# Reshaping a nanobody for an Hpt domain

A lone tryptophan sits in a helix near the N-terminus of our target, an Hpt domain-containing protein from Candidatus Kryptonium thompsoni.

Target sequence: MGDIPADEWKKLIKFFIDTAEEKVNQMKKALETKDLKVIQLYAHQLKGSGEAFGFQEITEISELIEQKCILDSCSDDELCKMIQKLSDTIEKFKSRYIN

Starting nanobody: EVQLQASGGGLVQAGGSLRLSCAASGRTESIYAAAWFRQAPGKEREFVTAIDRKGRIRSYTDSVKGRFTISRDNAKNTVYLEMNSLKPEDTAVYYCATHDNYDRILGPKIDDYDYWGQGTQVTVSS

Every structure here is modeled, so read each effect on binding as a prediction, not a measurement. Numbering is sequential along each chain, with no antibody scheme applied. Substitutions are always in the binder, and each candidate is built on and compared with the reference, the best design so far. We begin with the starting nanobody, whose position on the target is uncertain.

## Candidate 1

Is the effect of Y32K+I57L+D111Y on affinity positive, negative, or null?

Prediction: Negative. CDR1 trades an aromatic ring for a positive charge, CDR2 gets a differently branched hydrophobe, and CDR3 trades an acid for a ring. Neither design docks convincingly, so contacts cannot explain the decline.

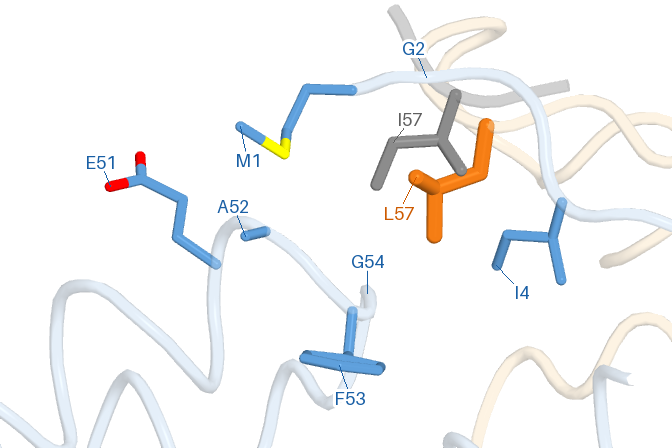
I57L near target Met1, Gly2 and Ile4, with the old side chain gray, the new one orange and target residues blue. These views use one predicted model apiece and draw its polar contacts as dashes; the text goes by what most predictions agree on, which may be fewer bonds.

## Candidate 2

Would I57R+Y102W+D112R leave the binder holding the target any differently from the reference?

Prediction: Yes, more weakly. Arginines replace a CDR2 hydrophobe and a CDR3 acid, while the ring at binder position 102 grows. The added charge and bulk bring no reliable pose.

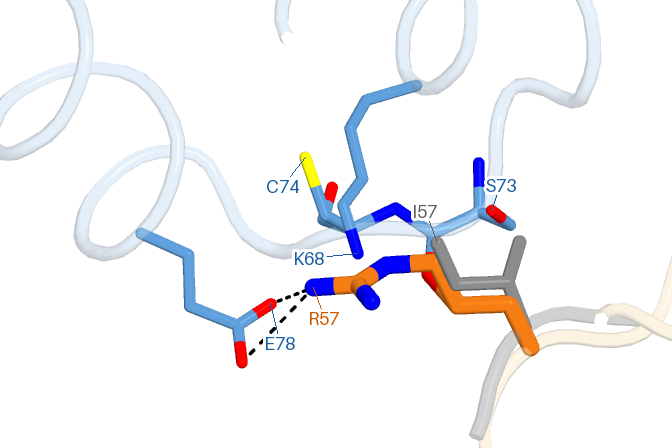
I57R near target Lys68, Ser73, Cys74 and Glu78, with the old binder overlaid on the new pose.

## Candidate 3

What is your verdict on I57A+L106E+P108V: a help, a hindrance, or neither for binding?

Prediction: A hindrance. Hydrophobic surface is removed at binder Ile57 in CDR2 and Leu106 in CDR3, and valine lifts the backbone constraint of Pro108. Placement remains uncertain, as does the cause.

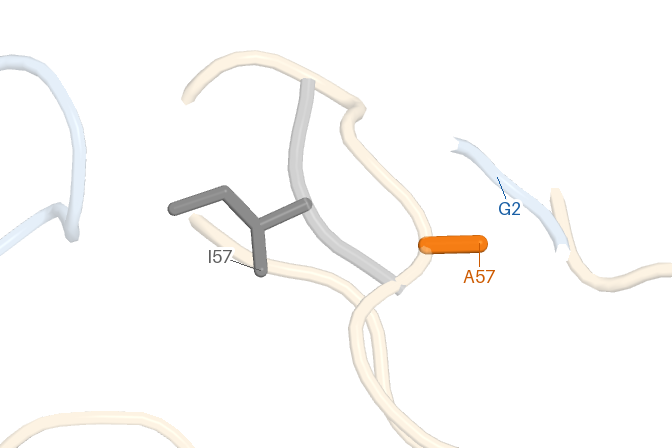
I57A near target Gly2, with the old binder overlaid on the new pose.

## Candidate 4

Good or bad for binding: R53Y+D103G+D112N?

Prediction: Bad. CDR2 loses a positive charge, and CDR3 loses two acids while gaining a flexible glycine. We have no trustworthy interface against which to judge these changes.

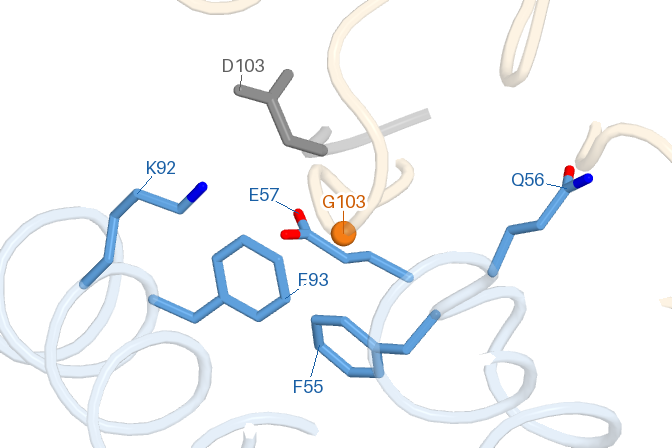
D103G near target Phe55, Gln56, Glu57 and Phe93.

## Candidate 5

What does R58M+S59L+R104Y do to binding?

Prediction: It weakens binding. Neighboring CDR2 side chains give up their hydrogen-bond donors, and a CDR3 arginine becomes aromatic. The more hydrophobic surface still finds no definite seat.

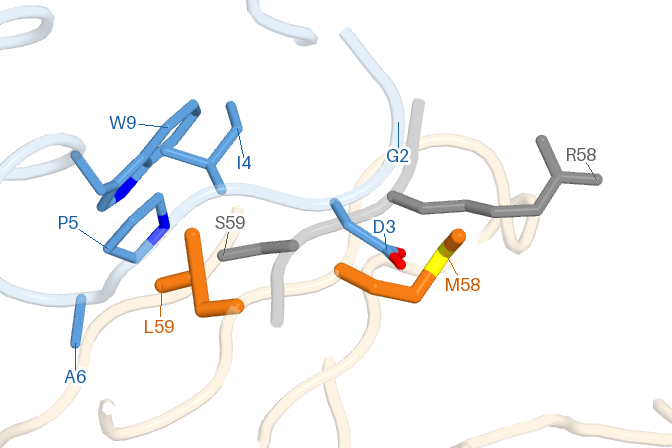
R58M+S59L beside target Gly2 through Ala6 and Trp9.

## Candidate 6

Is the effect of R56V+R104S+I105E on affinity positive, negative, or null?

Prediction: Negative. CDR2 and CDR3 each lose an arginine, and an acid replaces the binder's hydrophobic Ile105. Without a credible pose, we cannot tell whether charge or packing is responsible.

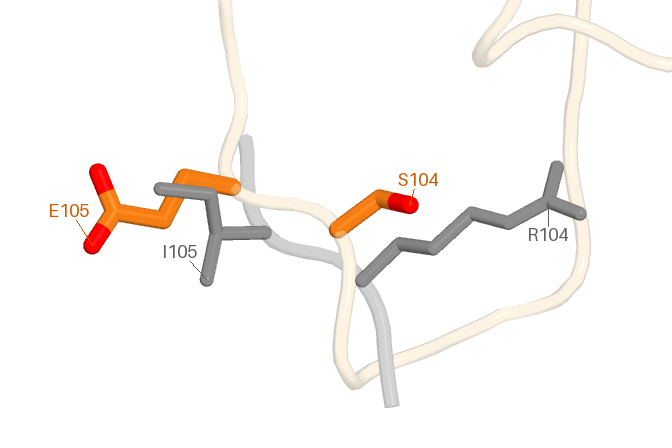
R104S+I105E, with the old binder overlaid on the new pose and no target residue close enough to draw.

## Candidate 7

Would Y32F+G107L+P108V change how tightly the binder holds the target?

Prediction: Yes, it holds more weakly. CDR1 loses a hydroxyl, and the glycine-proline pair in CDR3 becomes two branched hydrophobes. Such a change could reshape a turn, but the docking is too doubtful to say.

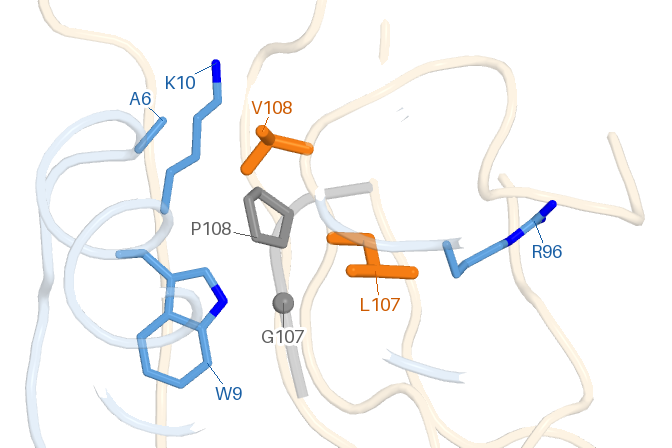
G107L+P108V near target Ala6, Trp9, Lys10 and Arg96.

## Candidate 8

Is Y102K+I105E+L106M a help, a hindrance, or neither for binding?

Prediction: A hindrance. Within CDR3, charges replace an aromatic and an aliphatic side chain, and leucine becomes the more flexible methionine. No dependable contacts emerge to explain it.

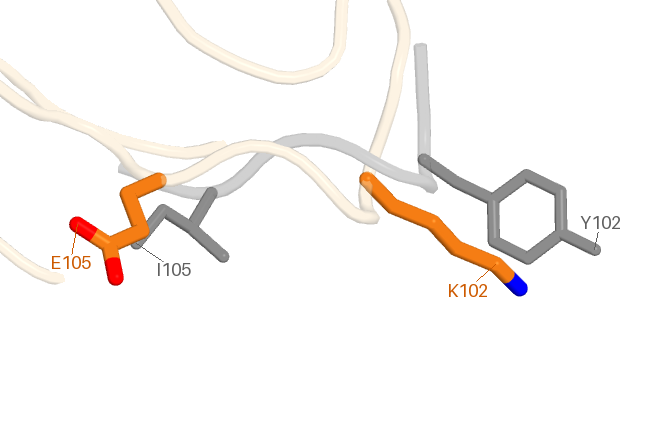
Y102K+I105E, with the old binder overlaid on the new pose and no target residue within drawing range.

## Candidate 9

Good or bad for binding: R53Y+S59W+D103Y?

Prediction: Bad. Aromatic rings replace polar side chains, twice in CDR2 and once in CDR3. Rings offer broad packing surfaces but need room, and no convincing fit appears.

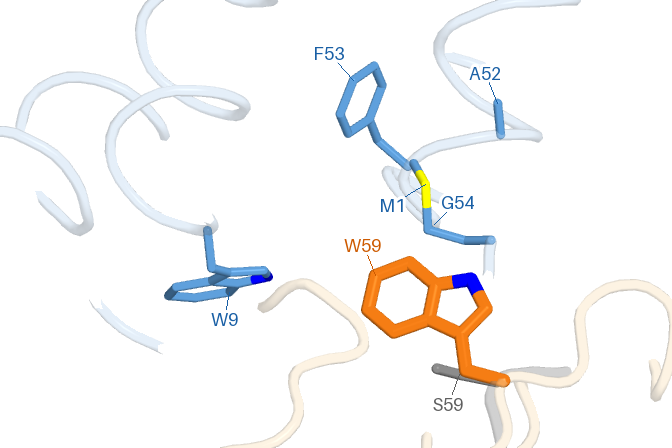
S59W near target Met1, Trp9 and Phe53, with the old binder overlaid on the new pose.

## Candidate 10

What does I57S+Y102F+D103L do to binding?

Prediction: It weakens binding. CDR2 becomes more polar, while CDR3 sheds a hydroxyl and a carboxylate. The orientation stays unresolved, and so does the reason.

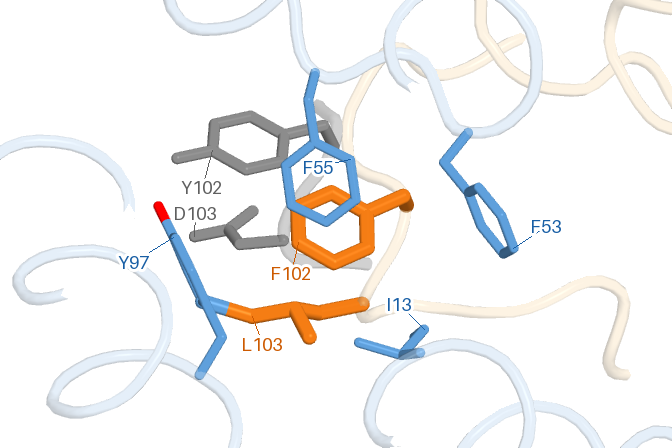
Y102F+D103L near target Ile13, Phe53, Phe55 and Tyr97, with the old binder overlaid on the new pose.

## Candidate 11

Is the effect of Y32N+R56A+R104F on affinity positive, negative, or null?

Prediction: Negative. A small amide replaces the CDR1 ring, a CDR2 arginine shrinks to alanine, and a CDR3 arginine becomes phenylalanine. Again the model offers no secure contacts to interpret.

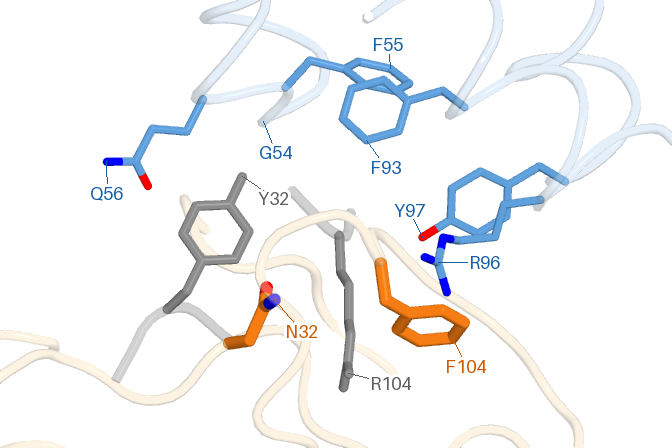
Y32N+R104F with target Gly54, Phe55, Phe93, Arg96 and Tyr97.

## Candidate 12

Would R56D+R58E+P108H leave the binder gripping the target any differently?

Prediction: Yes, more weakly. Two CDR2 charges flip from positive to negative, and a polar ring replaces the CDR3 proline. An electrostatic cost is possible, but no reliable pose supports it.

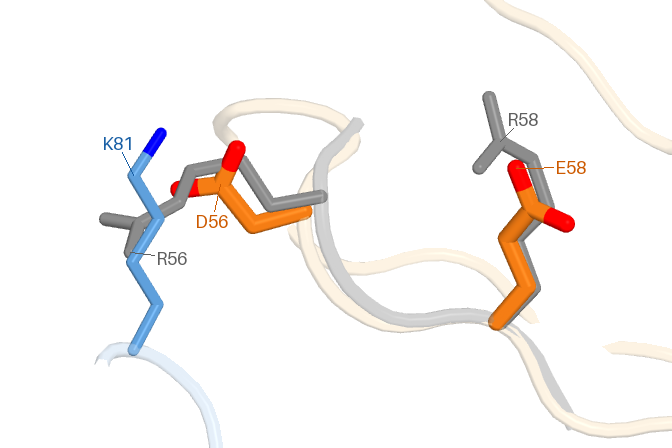
R56D+R58E near target Lys81, with the old binder overlaid on the new pose.

## Candidate 13

Your verdict on R58G+Y102F+G107S: help, hindrance, or neither for binding?

Prediction: A hindrance. CDR2 loses a long, charged side chain, while CDR3 loses a hydroxyl at one position and gains one at another. Where the binder sits remains unclear.

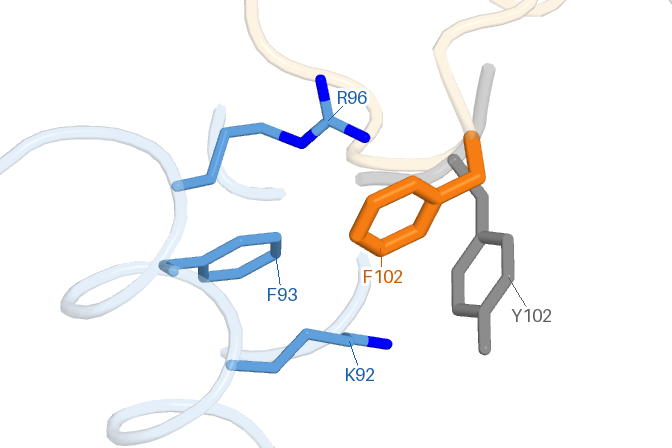
Y102F near target Lys92, Phe93 and Arg96, with the old binder overlaid on the new pose.

## Candidate 14

Good or bad for binding: S59N+D103N+D112W?

Prediction: Bad. A CDR2 serine grows into an amide, and two CDR3 acids become neutral, one of them bulky. Neutralized acids cannot form salt bridges, though we have no settled pose showing that any is lost.

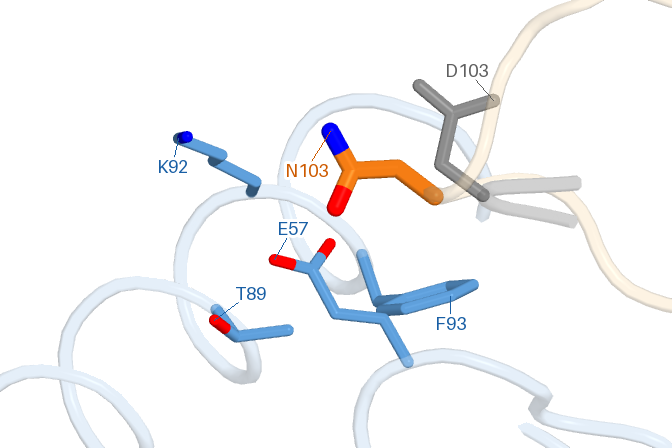
D103N near target Glu57, Thr89, Lys92 and Phe93.

## Candidate 15

What does Y32N+R56A+Y102K do to binding?

Prediction: It weakens binding. CDR1 and CDR3 each lose a ring, and a positive charge effectively moves from CDR2 to CDR3. The complex remains ill defined, and the starting nanobody is still the reference.

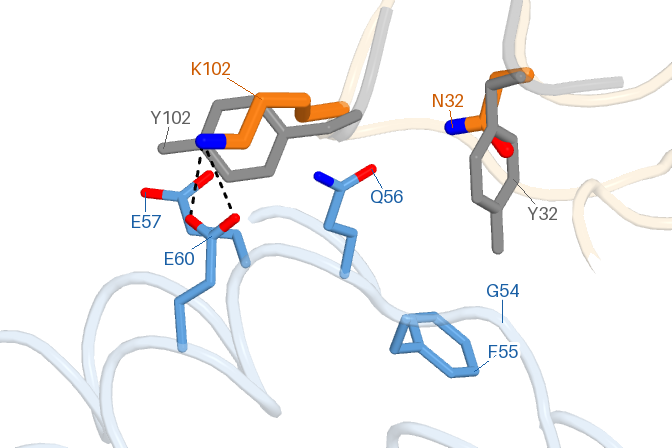
Y32N+Y102K with target Gln56, Glu57 and Glu60.

## Candidate 16

Is the effect of R104D+I105V+P108L on affinity positive, negative, or null?

Prediction: Positive, and by a wide margin. A credible pose now appears, with all three CDR3 positions touching the target. The binder's Asp104 makes a backbone-to-backbone hydrogen bond with target Gly54. Binder Val105 nestles against target Gly54, Phe55 and Tyr97, while binder Leu108 lies against Ala6, Trp9 and Lys10 in the target's N-terminal helix.

A plausible reading is that compact valine suits the aromatic patch and leucine reaches the tryptophan. The bond at position 104 does not use the carboxylate, so contacts do not explain why aspartate would be preferred. Earlier candidates with other residues at these positions all fall short, but each carries additional changes. The credit belongs to the trio, which is carried forward as the new reference.

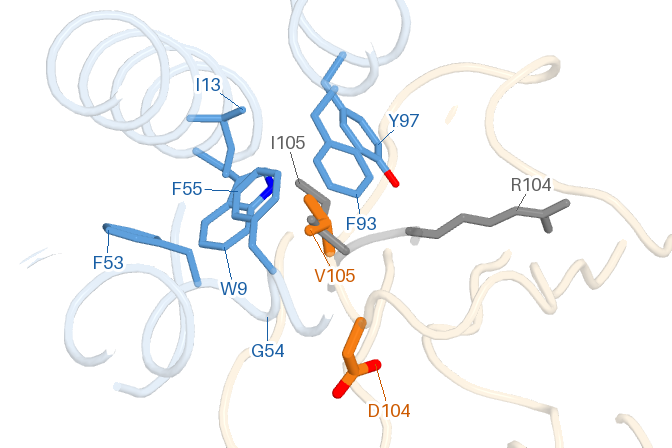
R104D+I105V with target Gly54, Phe55, Phe93 and Tyr97.

## Candidate 17

Would Y32N+Y102K+D103E leave the binder holding the target any differently from the reference?

Prediction: Yes, more strongly. Binder position 32, in CDR1, makes no lasting contact before or after. In CDR3, Tyr102 rests on target Gln56 and Glu60, whereas its replacement, Lys102, only grazes Gln56.

Binder Glu103, like the aspartate it replaces, hydrogen-bonds to the backbone of target Gln56 and Glu57 and leans on Phe55 and Phe93. Its packing shifts from Glu57 to Gln56, although it stays near Glu57's like charge. The extra methylene may ease the fit, but the contacts do not clearly explain the gain.

Candidate 15 also carries Y32N+Y102K, but alongside R56A and on a different background, so it cannot isolate D103E. All three substitutions join the reference.

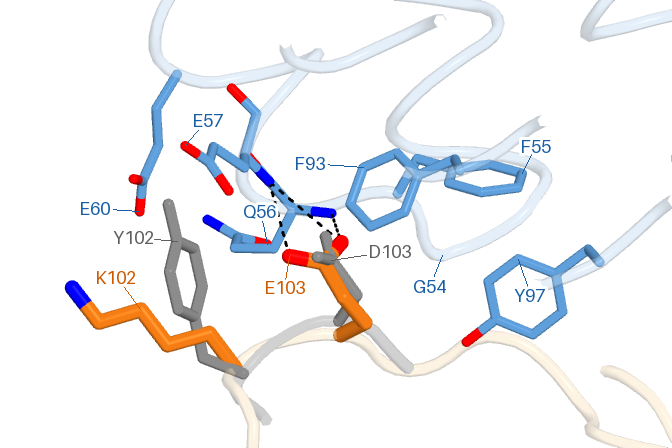
Y102K+D103E with target Phe55, Gln56, Glu57, Glu60 and Phe93.

## Candidate 18

Is N101G+L106I+K109E a help, a hindrance, or neither for binding?

Prediction: A hindrance. In CDR3, Gly101 gives up the light touch of Asn101 on target Arg96. Binder Ile106 keeps leucine's packing and backbone hydrogen bond with target Trp9. Binder Lys109 donates a hydrogen bond to the backbone of target Arg96, which glutamate cannot do, and Glu109 makes no steady contact.

Elsewhere, binder Arg58 loses its salt bridge to target Asp3, and binder Asp104 no longer packs against target Gly54. These losses probably contribute, though no single substitution can be blamed. The reference stands.

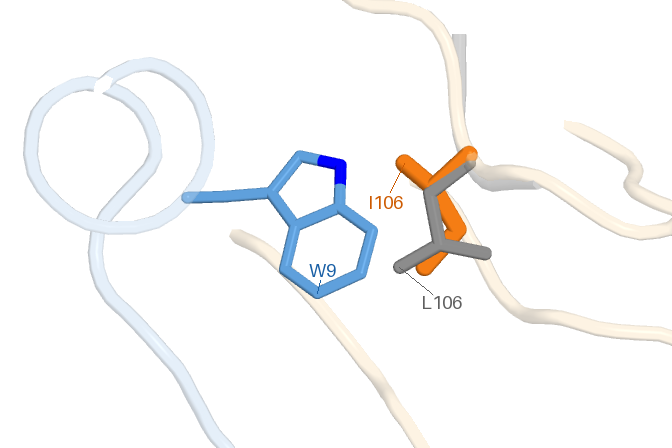
L106I beside target Trp9.

## Candidate 19

Good or bad for binding: I57G+E103F+L106I?

Prediction: Bad, by a large margin. The pose is no longer dependable. In CDR2, glycine removes the Ile57 side chain that covers target Met1 and Trp9. In CDR3, Phe103 cannot accept the hydrogen bonds that glutamate takes from the backbone of target Gln56 and Glu57.

Either loss could matter. L106I preserves its local contacts in candidate 18, making it a less obvious suspect, though both candidates containing it decline. The reference is unchanged.

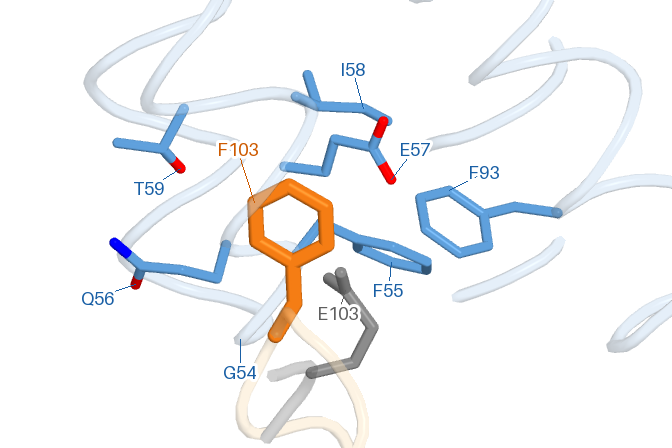
E103F near target Phe55, Gln56, Glu57 and Phe93, with the variant overlaid on the earlier design's pose.

## What this target wants

The best design is candidate 17, which carries Y32N+Y102K+D103E+R104D+I105V+P108L. It is predicted to bind far better than the start, with moderate confidence in the modeled interface.

Final sequence: EVQLQASGGGLVQAGGSLRLSCAASGRTESINAAAWFRQAPGKEREFVTAIDRKGRIRSYTDSVKGRFTISRDNAKNTVYLEMNSLKPEDTAVYYCATHDNKEDVLGLKIDDYDYWGQGTQVTVSS

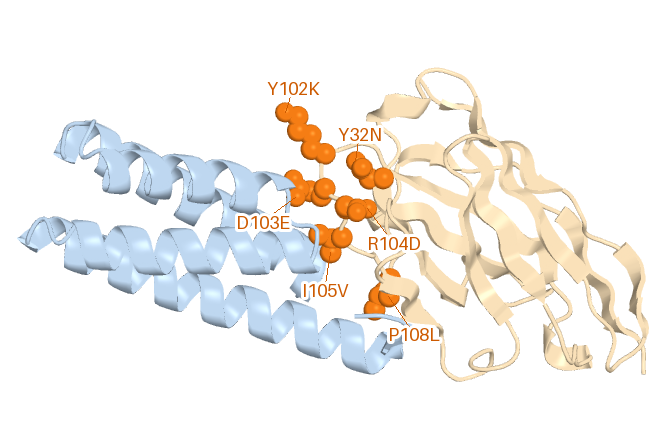
The whole final complex, with the target pale blue, the binder pale orange and side chains that differ from the start as orange spheres.

The predictions favor aliphatic side chains at binder positions 57, 106 and 108 around target Trp9, and a compact hydrophobe such as Val105 against target Phe55 and Tyr97. They favor an acid at binder position 103, apparently because it accepts backbone hydrogen bonds, even with target Glu57 nearby. Binder Asp104 holds target Gly54 through its backbone. Target Arg96 calls for a donor to its backbone and an acid for its side chain, supplied by binder Lys109 and Asp112.

Along the target's N-terminus, binder Arg56, Arg58 and Tyr60 pair backbone to backbone with Gly2, Ile4 and Ala6. Binder Arg58 adds a salt bridge to Asp3, Ser59 offers its hydroxyl to the target backbone, and framework Phe47 rests on Ala6. Binder Asp62 sits near target Asp7, a possible repulsion left untested.

Because substitutions always come in groups, the cautions are inferences. The predictions favor keeping these contacts and avoiding glycine at binder position 57, a ring in place of the acid at 103, and charge reversal at 109.